The target is a PAS domain-containing protein from Flavobacterium, and the sequence used here may be just one domain of it. The site is a largely helical surface where aromatic and aliphatic side chains lie among polar and charged ones.

Target: MFEEYEKALEKHQKSLKVTSLPLISWDFYGLQMHEIKEFNTLQNNWKDKIVYVDIIESKKVIIVTDHNFKIIFSSRNVTEMNGYNYREIIGKSPRIFQGKETSEETKNNIRLAIKERKPFKEVILNYKKNGETYLCEIDALPKFDRKGNFLNYIAFEKTA

Starting design, a three-helix minibinder of 73 residues: SRPISEAEWVELFRLLMERLQSSDDPAVKERLRELMRRLEPYFNGYIVQPGEASPADVNAFFAEAYAFLEANQ

The two are predicted to dock like this:
């Protein structure tokens, strides 16, 4: 039983032309595995779950908010999009990304969709941590438990 | 049956993910996605309860995944 795994592992390692793995690669994938575990803990009560690995290839940023629209999860690649570390945005409103040039119409569309617990897709003018603006494409979905109670919004985000 | 270490889980995830990123073959990519979907529940515990995934099943999965990686270099 273990012999088959060890044989396959040994055969694979012998066939590699790469002799060593960078420590940065191990740190990166270990952190990504932790991110997946954290997300799956978060979605445990969702009726319709997401297989996180299916969205990794898109390189989209994931933001999840609670019922008060406060951030409770962010994928770590948020820093590449807007300069914020994922830990510093936990507990905050996504409004921290908006600013004086952010369209009031777009903000109102989002507010209305959230009030009605509906999916929404918007392009919104956001501000990076350094104050630089960027256009953010947001595709957001409400998530419910098996009894139909609203739990969270999940947003899939990328620069336009 | 021995337990699979966290390092062994991370290493397999790394290999599958790097191959997924580097492959141009759609059939290989789809198989890699399937392997990665099966990997998640084994280490997360959200879909597979402790005691529902036997050590034998986990070791068989590792053998299958490493055999695939070797065959599709």
């Amino acid at each position: 039983m273990f012999e088959e795994y060890e044989k396959a592992l040994e055969k694979h390692q012998k066939s590699l032309k790469v002799t060593s793995l960078p420590l940065i690669s191990w740190d990166f994938y270990g952190l990504q595995m932790h991110e997946i575990k954290e997300f799956n803990t978060l979605q445990n009560n969702w009726k319709d779950k997401i297989v996180y690995v299916d969205i990794i290839e898109s390189k989209k940023v994931i933001i999840v908010t609670d019922h008060n629209f406060k951030i409770i999860f962010s994928s770590r690649n948020v820093t590449e999009m807007n300069g914020y570390n994922y830990r510093e945005i936990i507990g905050k409103s996504p409004r921290i990304f908006q600013g004086k040039e952010t369209s009031e119409e777009t903000k109102n569309n989002i507010r209305l969709a959230i009030k009605e617990r509906k999916p929404f897709k918007e392009v919104i003018l956001n501000y990076k941590k350094n104050g630089e603006t960027y256009l953010c494409e947001i595709d957001a979905l409400p998530k419910f438990d098996r009894k139909g109670n609203f739990l969270n919004y999940i947003a899939f985000e990328k620069t336009a | 049956s021995r337990p699979i270490s966290e390092a062994e889980w991370v290493e397999l995830f790394r290999l599958l993910m790097e191959r997924l990123q580097s492959s141009d073959d759609p059939a290989v990519k789809e198989r890699l996605r399937e392997l990665m979907r099966r990997l998640e529940p084994y280490f997360n515990g959200y879909i597979v309860q402790p005691g529902e995934a036997s050590p034998a099943d986990v070791n068989a999965f590792f053998a299958e995944a490493y055999a695939f990686l070797e065959a599709n270099q």

All structures and binding effects here are computed by a model, not measured. At the start, binder helix 1 lies across the target's W26, Y29, M33 and I36, helix 2 reaches from the target's K37 and N40 to V53, D54 and E57, and helix 3 rests on the target's N-terminal stretch. Each candidate is made from the running best and compared with it.

With W9F+V10P+A63D in place, predicted binding is weaker than for the running best, here the starting design. The candidate has no reliable pose. Binder V10 normally sits against the target's W26, Y29, G30 and M33, while W9 only grazes target M33 and A63 meets target E4 and Y5. Proline lacks the backbone NH that a helix needs, making V10P a natural suspect, though it is not tested alone.

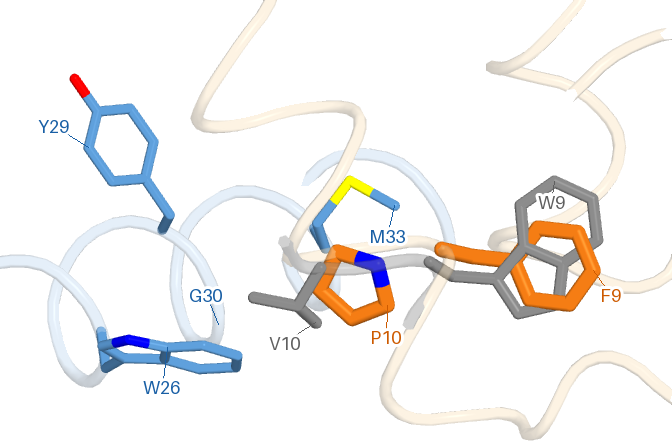
V10P and W9F laid onto the earlier pose near target W26, Y29, G30 and M33, with old side chains gray, new ones orange and target residues blue. The close-ups each come from a single predicted structure, whose polar contacts are dashed; the text follows the consensus of the predictions, so the two can differ.

For E18Q+A56F+N59M, predicted affinity is flat. Binder Q18 hydrogen-bonds to target Y29, and M59 extends its reach from target F2 to M1 and Y5. However, F56 gives up the alanine's contact with target M1, and binder E11 and E40 lose target W26 and V53, respectively. Gains and losses may cancel.

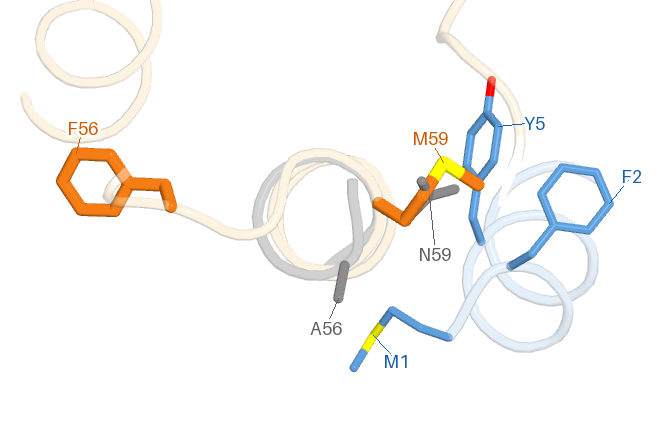
N59M and A56F beside target M1, F2 and Y5.

As for K29N+E40K+Q73H, predicted binding suffers. No dependable placement emerges. The swaps remove binder K29's salt bridge to target E57, reverse the charge of E40 beside target I36 and V53, and replace Q73, which hydrogen-bonds to target S15. Any of these could contribute.

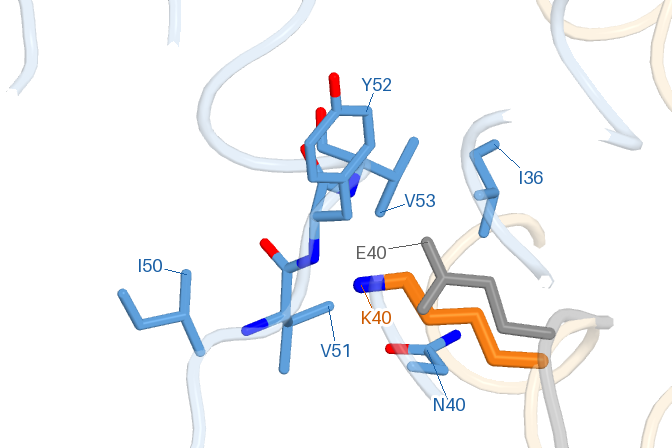
E40K laid onto the earlier pose, near target I36, N40, V51, Y52 and V53.

The R33Y+E40F+Y46N swaps compromise predicted affinity. The model again cannot settle on a complex. Tyrosine cannot keep binder R33's salt bridge to target E57, and asparagine offers target N40 less surface than Y46 does. A ring at binder position 40 might seem suited to target I36 and V53, but this combination gives no support for it.

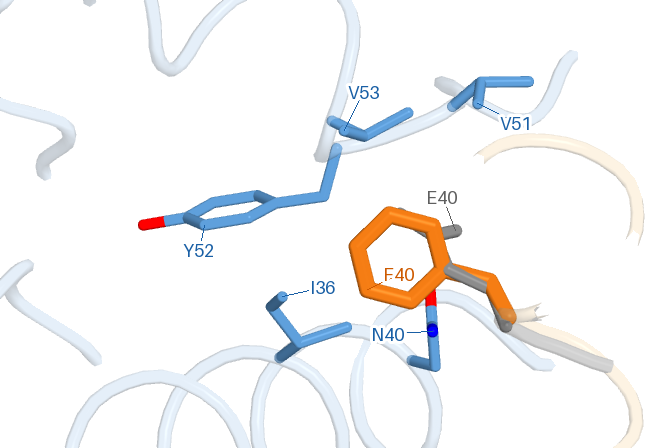
E40F laid onto the earlier pose, among target I36, N40, Y52 and V53.

Consider F13L, which is expected to worsen binding. Binder F13, on helix 1, nestles among the target's Y29, Q32, M33 and I36, and with leucine there the pose becomes uncertain. Since leucine is also hydrophobic, this patch probably needs the size or flat face of the ring.

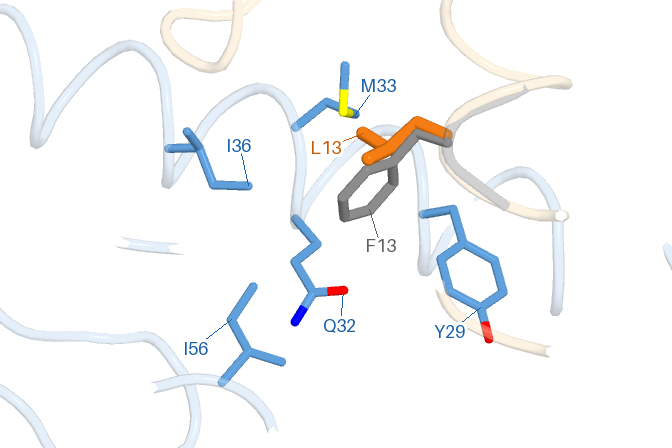
F13L laid onto the earlier pose, with target Y29, Q32, M33 and I36.

Bearing F13G, the binder is predicted to hold the target less strongly. It too lacks a trustworthy pose. Glycine leaves the same patch uncovered and may loosen helix 1, though the leucine result suggests that losing the ring is enough.

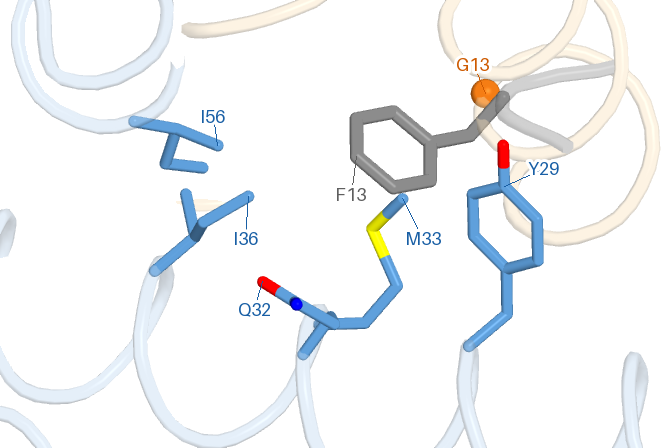
F13G facing target Y29, Q32, M33 and I36.

With N44L+Y66D+E70L in place, modelled binding is weaker than for the running best. No clear binding mode remains. On helix 3, binder Y66 covers the target's Y5, A8, L9 and H12, a fairly nonpolar surface that plausibly suits aspartate poorly. Leucines also replace binder N44, by target K37 and N40, and binder E70, by target K11 and H12, so the cause stays open.

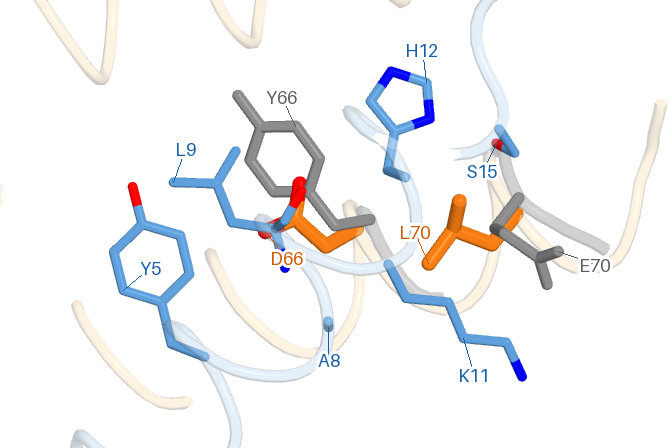
Y66D and E70L laid onto the earlier pose, along target Y5, A8, L9, K11 and H12.

For R37F, predicted affinity is down. Binder R37, on helix 2, leans on target V51 and forms a salt bridge with D54, whereas the phenylalanine candidate cannot be placed with confidence. A ring could supply nonpolar contact but cannot pair with the acid, so the charge probably matters.

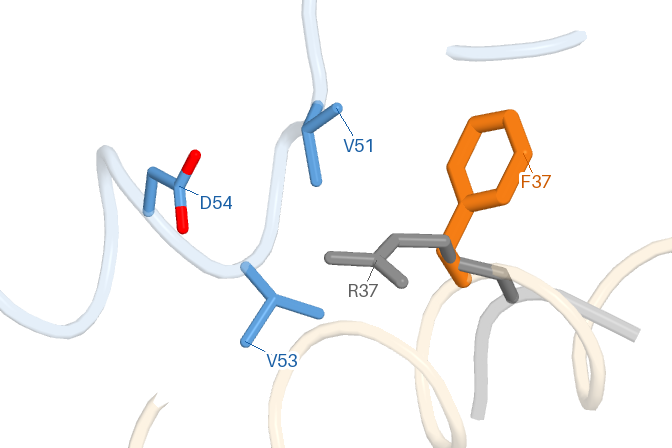
R37F near target V51, V53 and D54.

In the case of S1W, predicted binding is essentially unaffected. The binder's terminal serine only brushes target M1 and F2, and tryptophan settles against F2. A contact made from a presumably mobile chain end seems to be worth little.

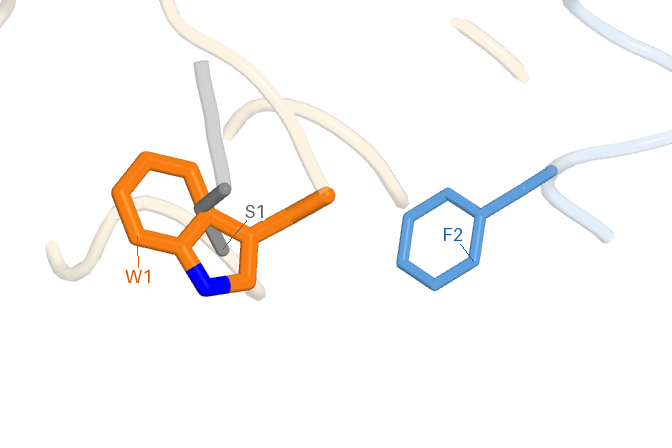
S1W beside target F2, with the old binder laid onto the new pose.

The E18M swap leaves predicted affinity about where it is. Methionine rests against target Y29 from binder helix 1, just as glutamate does. Together with the earlier glutamine, this suggests that the position needs no negative charge.

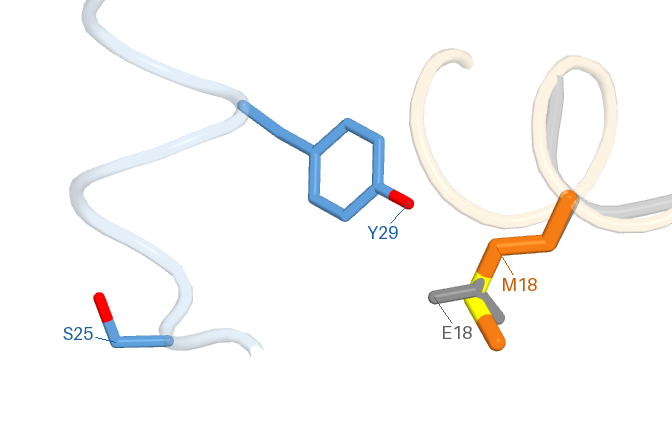
E18M next to target S25 and Y29.

Consider W9F+Q49F+A63D, which is predicted to improve binding greatly. It becomes the running best, and the pose shifts. Binder Q49, in the loop after helix 2, has no lasting contact, but F49 lies against the target's T41 and N44. Neither F9 nor D63 touches the target steadily. Binder E6 gains a salt bridge to target K37, and R33 and R37 press against their acidic partners, while I4 and E8 leave target Y5 and V10 leaves target Y29.

The binder thus seems to trade the target's N-terminal stretch for a better hold around helix 2. The new ring is an appealing explanation, but no swap is isolated. W9F and A63D also appear in the first candidate, which strengthens the suspicion of V10P there.

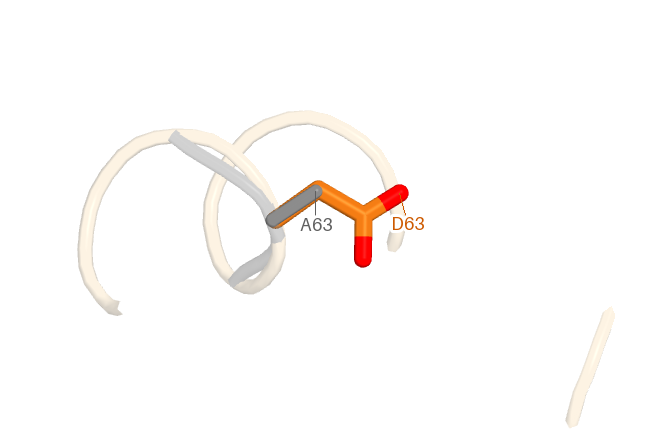
A63D, with the old binder laid onto the new pose and no target residue close enough to draw.

Bearing M17F, the binder is expected to bind less strongly. Binder M17, on helix 1, touches target Y29, and phenylalanine keeps that contact while adding target I56. Binder V10 also regains target Y29, and E18 hydrogen-bonds to it. These gains do not explain the decline, although a rigid ring may fit less comfortably than flexible methionine.

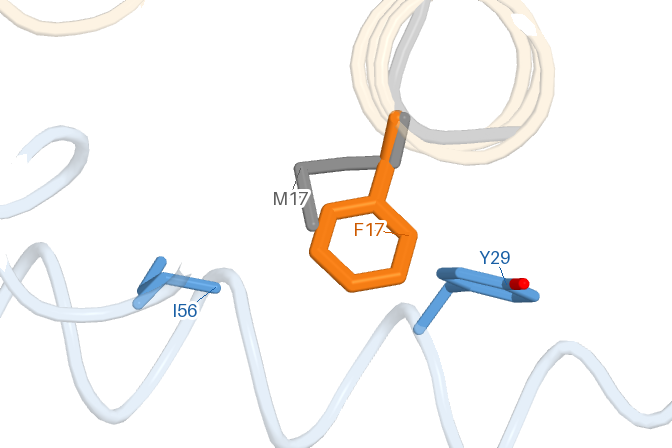
M17F by target Y29 and I56, with the old binder laid onto the new pose.

With P41S in place, predicted binding is far stronger than for the running best, and the swap is carried forward. Neither residue has a lasting contact with the target, so the effect is presumably indirect. Position 41 lies within binder helix 2, and removing its proline may let that helix present E40 and F43 more favorably.

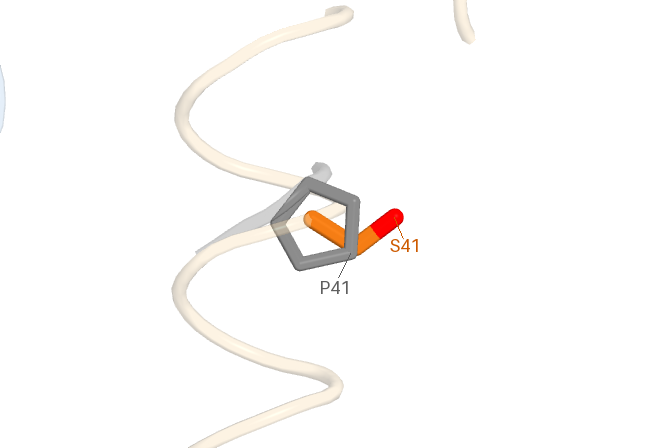
P41S, with no target residue close enough to draw.

For E18T+E40R+F49Y, predicted affinity is sharply down. The model finds no convincing pose. In the running best, binder E40 fits among the target's I36, V51, Y52 and V53, and hydrogen-bonds to target N40 and the backbone of Y52 and V53. A carboxylate can accept bonds from backbone NH groups, which arginine's side chain cannot, so E40R is the likeliest cause. The swaps at binder E18, by target Y29, and F49, by target N44, may add to the loss.

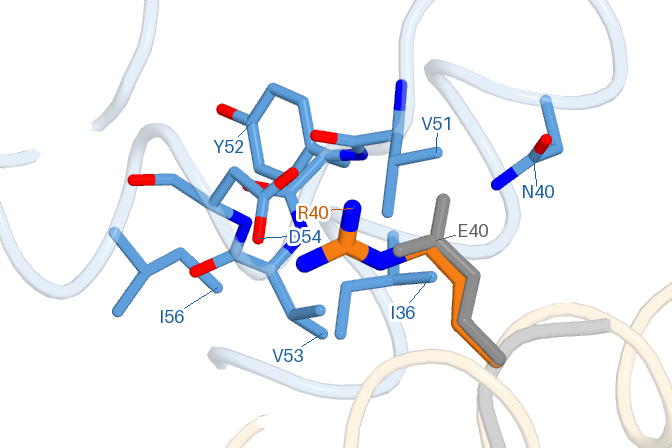
E40R laid onto the earlier pose, among target I36, N40, V51, Y52 and V53.

As for F13E+R14W+L20N, predicted binding suffers badly. The complex is no longer well defined. Glutamate brings a charge to the largely nonpolar patch that binder F13 covers, tryptophan changes the shape R14 offers target Y29, and asparagine replaces L20 against target E57. The single swaps at position 13 make F13E a likely contributor.

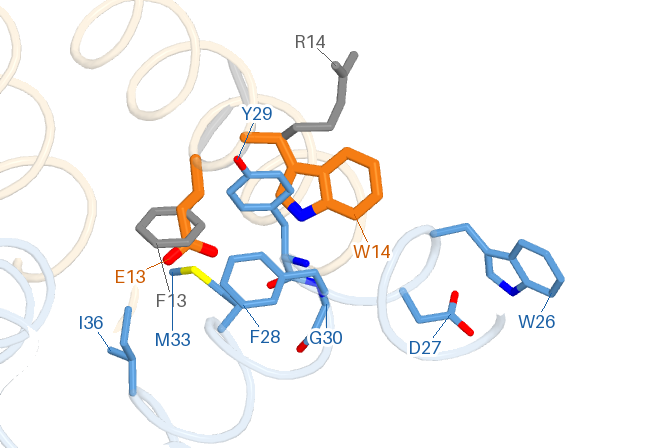
F13E and R14W laid onto the earlier pose, near target W26, Y29, M33 and I36.

The F43W swap boosts predicted affinity and joins the running best. On binder helix 2, tryptophan keeps phenylalanine's contacts with the target's M33, I36 and K37 and adds a hydrogen bond to the M33 backbone. The indole NH is the probable donor, supplying a polar link without giving up aromatic packing.

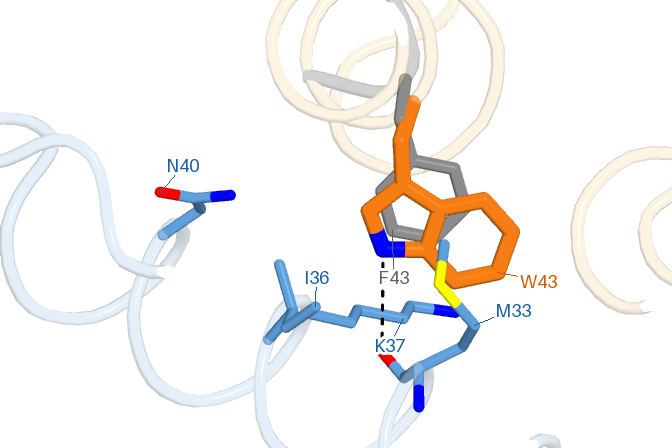
F43W against target M33, I36, K37 and N40.

Consider R14H, which is expected to worsen binding considerably. Histidine keeps binder R14's contact with target Y29 and adds target L21. Elsewhere, binder N44 hydrogen-bonds to target N40 and Y66 reaches target L16, while E18 loses target Y29. These changes hardly account for so large a drop, but arginine's length and charge may suit the tyrosine ring better.

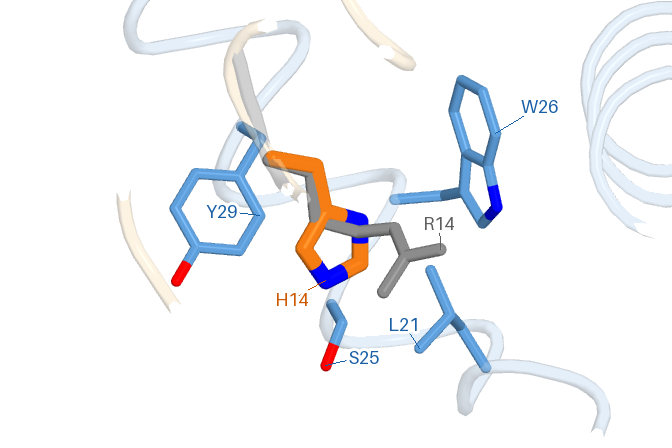
R14H near target L21, W26 and Y29, with the old binder laid onto the new pose.

Bearing F13L+E40Q+W43Y, the binder is predicted to bind far less strongly. It has no secure pose. Each swap is chemically mild, yet F13L is already unfavorable alone, glutamine removes the charge from binder E40's hydrogen-bond network, and tyrosine is unlikely to reproduce W43's bond to the target M33 backbone. Their shares cannot be separated.

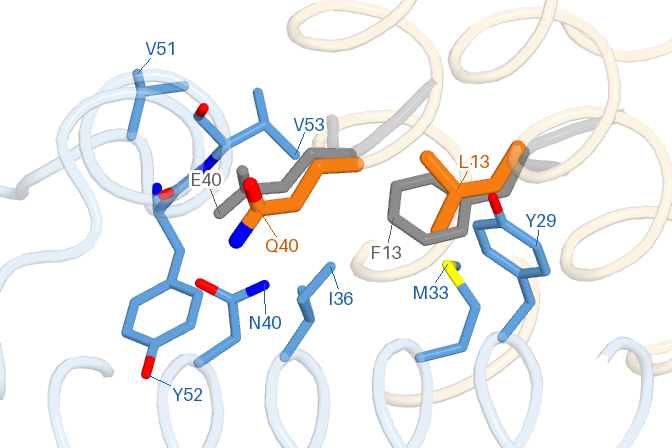
E40Q and F13L laid onto the earlier pose, with target Y29, M33, I36, N40, Y52 and V53.

The best design overall carries W9F+P41S+F43W+Q49F+A63D. Its modelled interface is confident, and it is predicted to bind far better than the starting design.

Final design: SRPISEAEFVELFRLLMERLQSSDDPAVKERLRELMRRLESYWNGYIVFPGEASPADVNAFFDEAYAFLEANQ

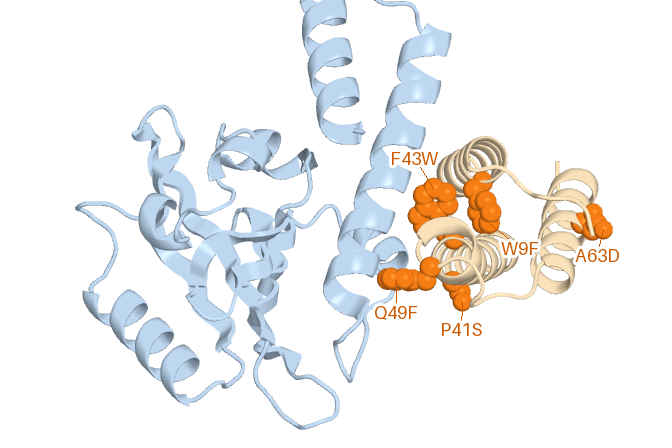
The whole final complex, with the target pale blue, the binder pale orange and side chains that differ from the start as orange spheres.

For this target, the predictions favor an interface carried by binder helices 1 and 2, with no steady contact needed from helix 3. On helix 1, they favor phenylalanine at 13 against the target's Y29, Q32, M33 and I36, with arginine at 14 and methionine at 17 by target Y29. Valine at 10 adds nonpolar cover, while position 18 tolerates a neutral side chain.

On helix 2, they favor tryptophan at 43 for packing and a bond to the target M33 backbone, arginine at 37 for target D54, and serine over proline at 41. The best design also uses glutamate at 40 to bond with the target's Y52 and V53 backbone, arginine at 33 for target E57, and phenylalanine at loop position 49 over target T41 and N44, though these are tested only in combinations.

The predictions argue against shrinking binder F13, putting phenylalanine at 17 or 37, or placing histidine at 14, and more tentatively against replacing E40 or adding proline to helix 1. Extra contacts alone are a poor guide to predicted binding here, and a residue that makes none can still matter greatly.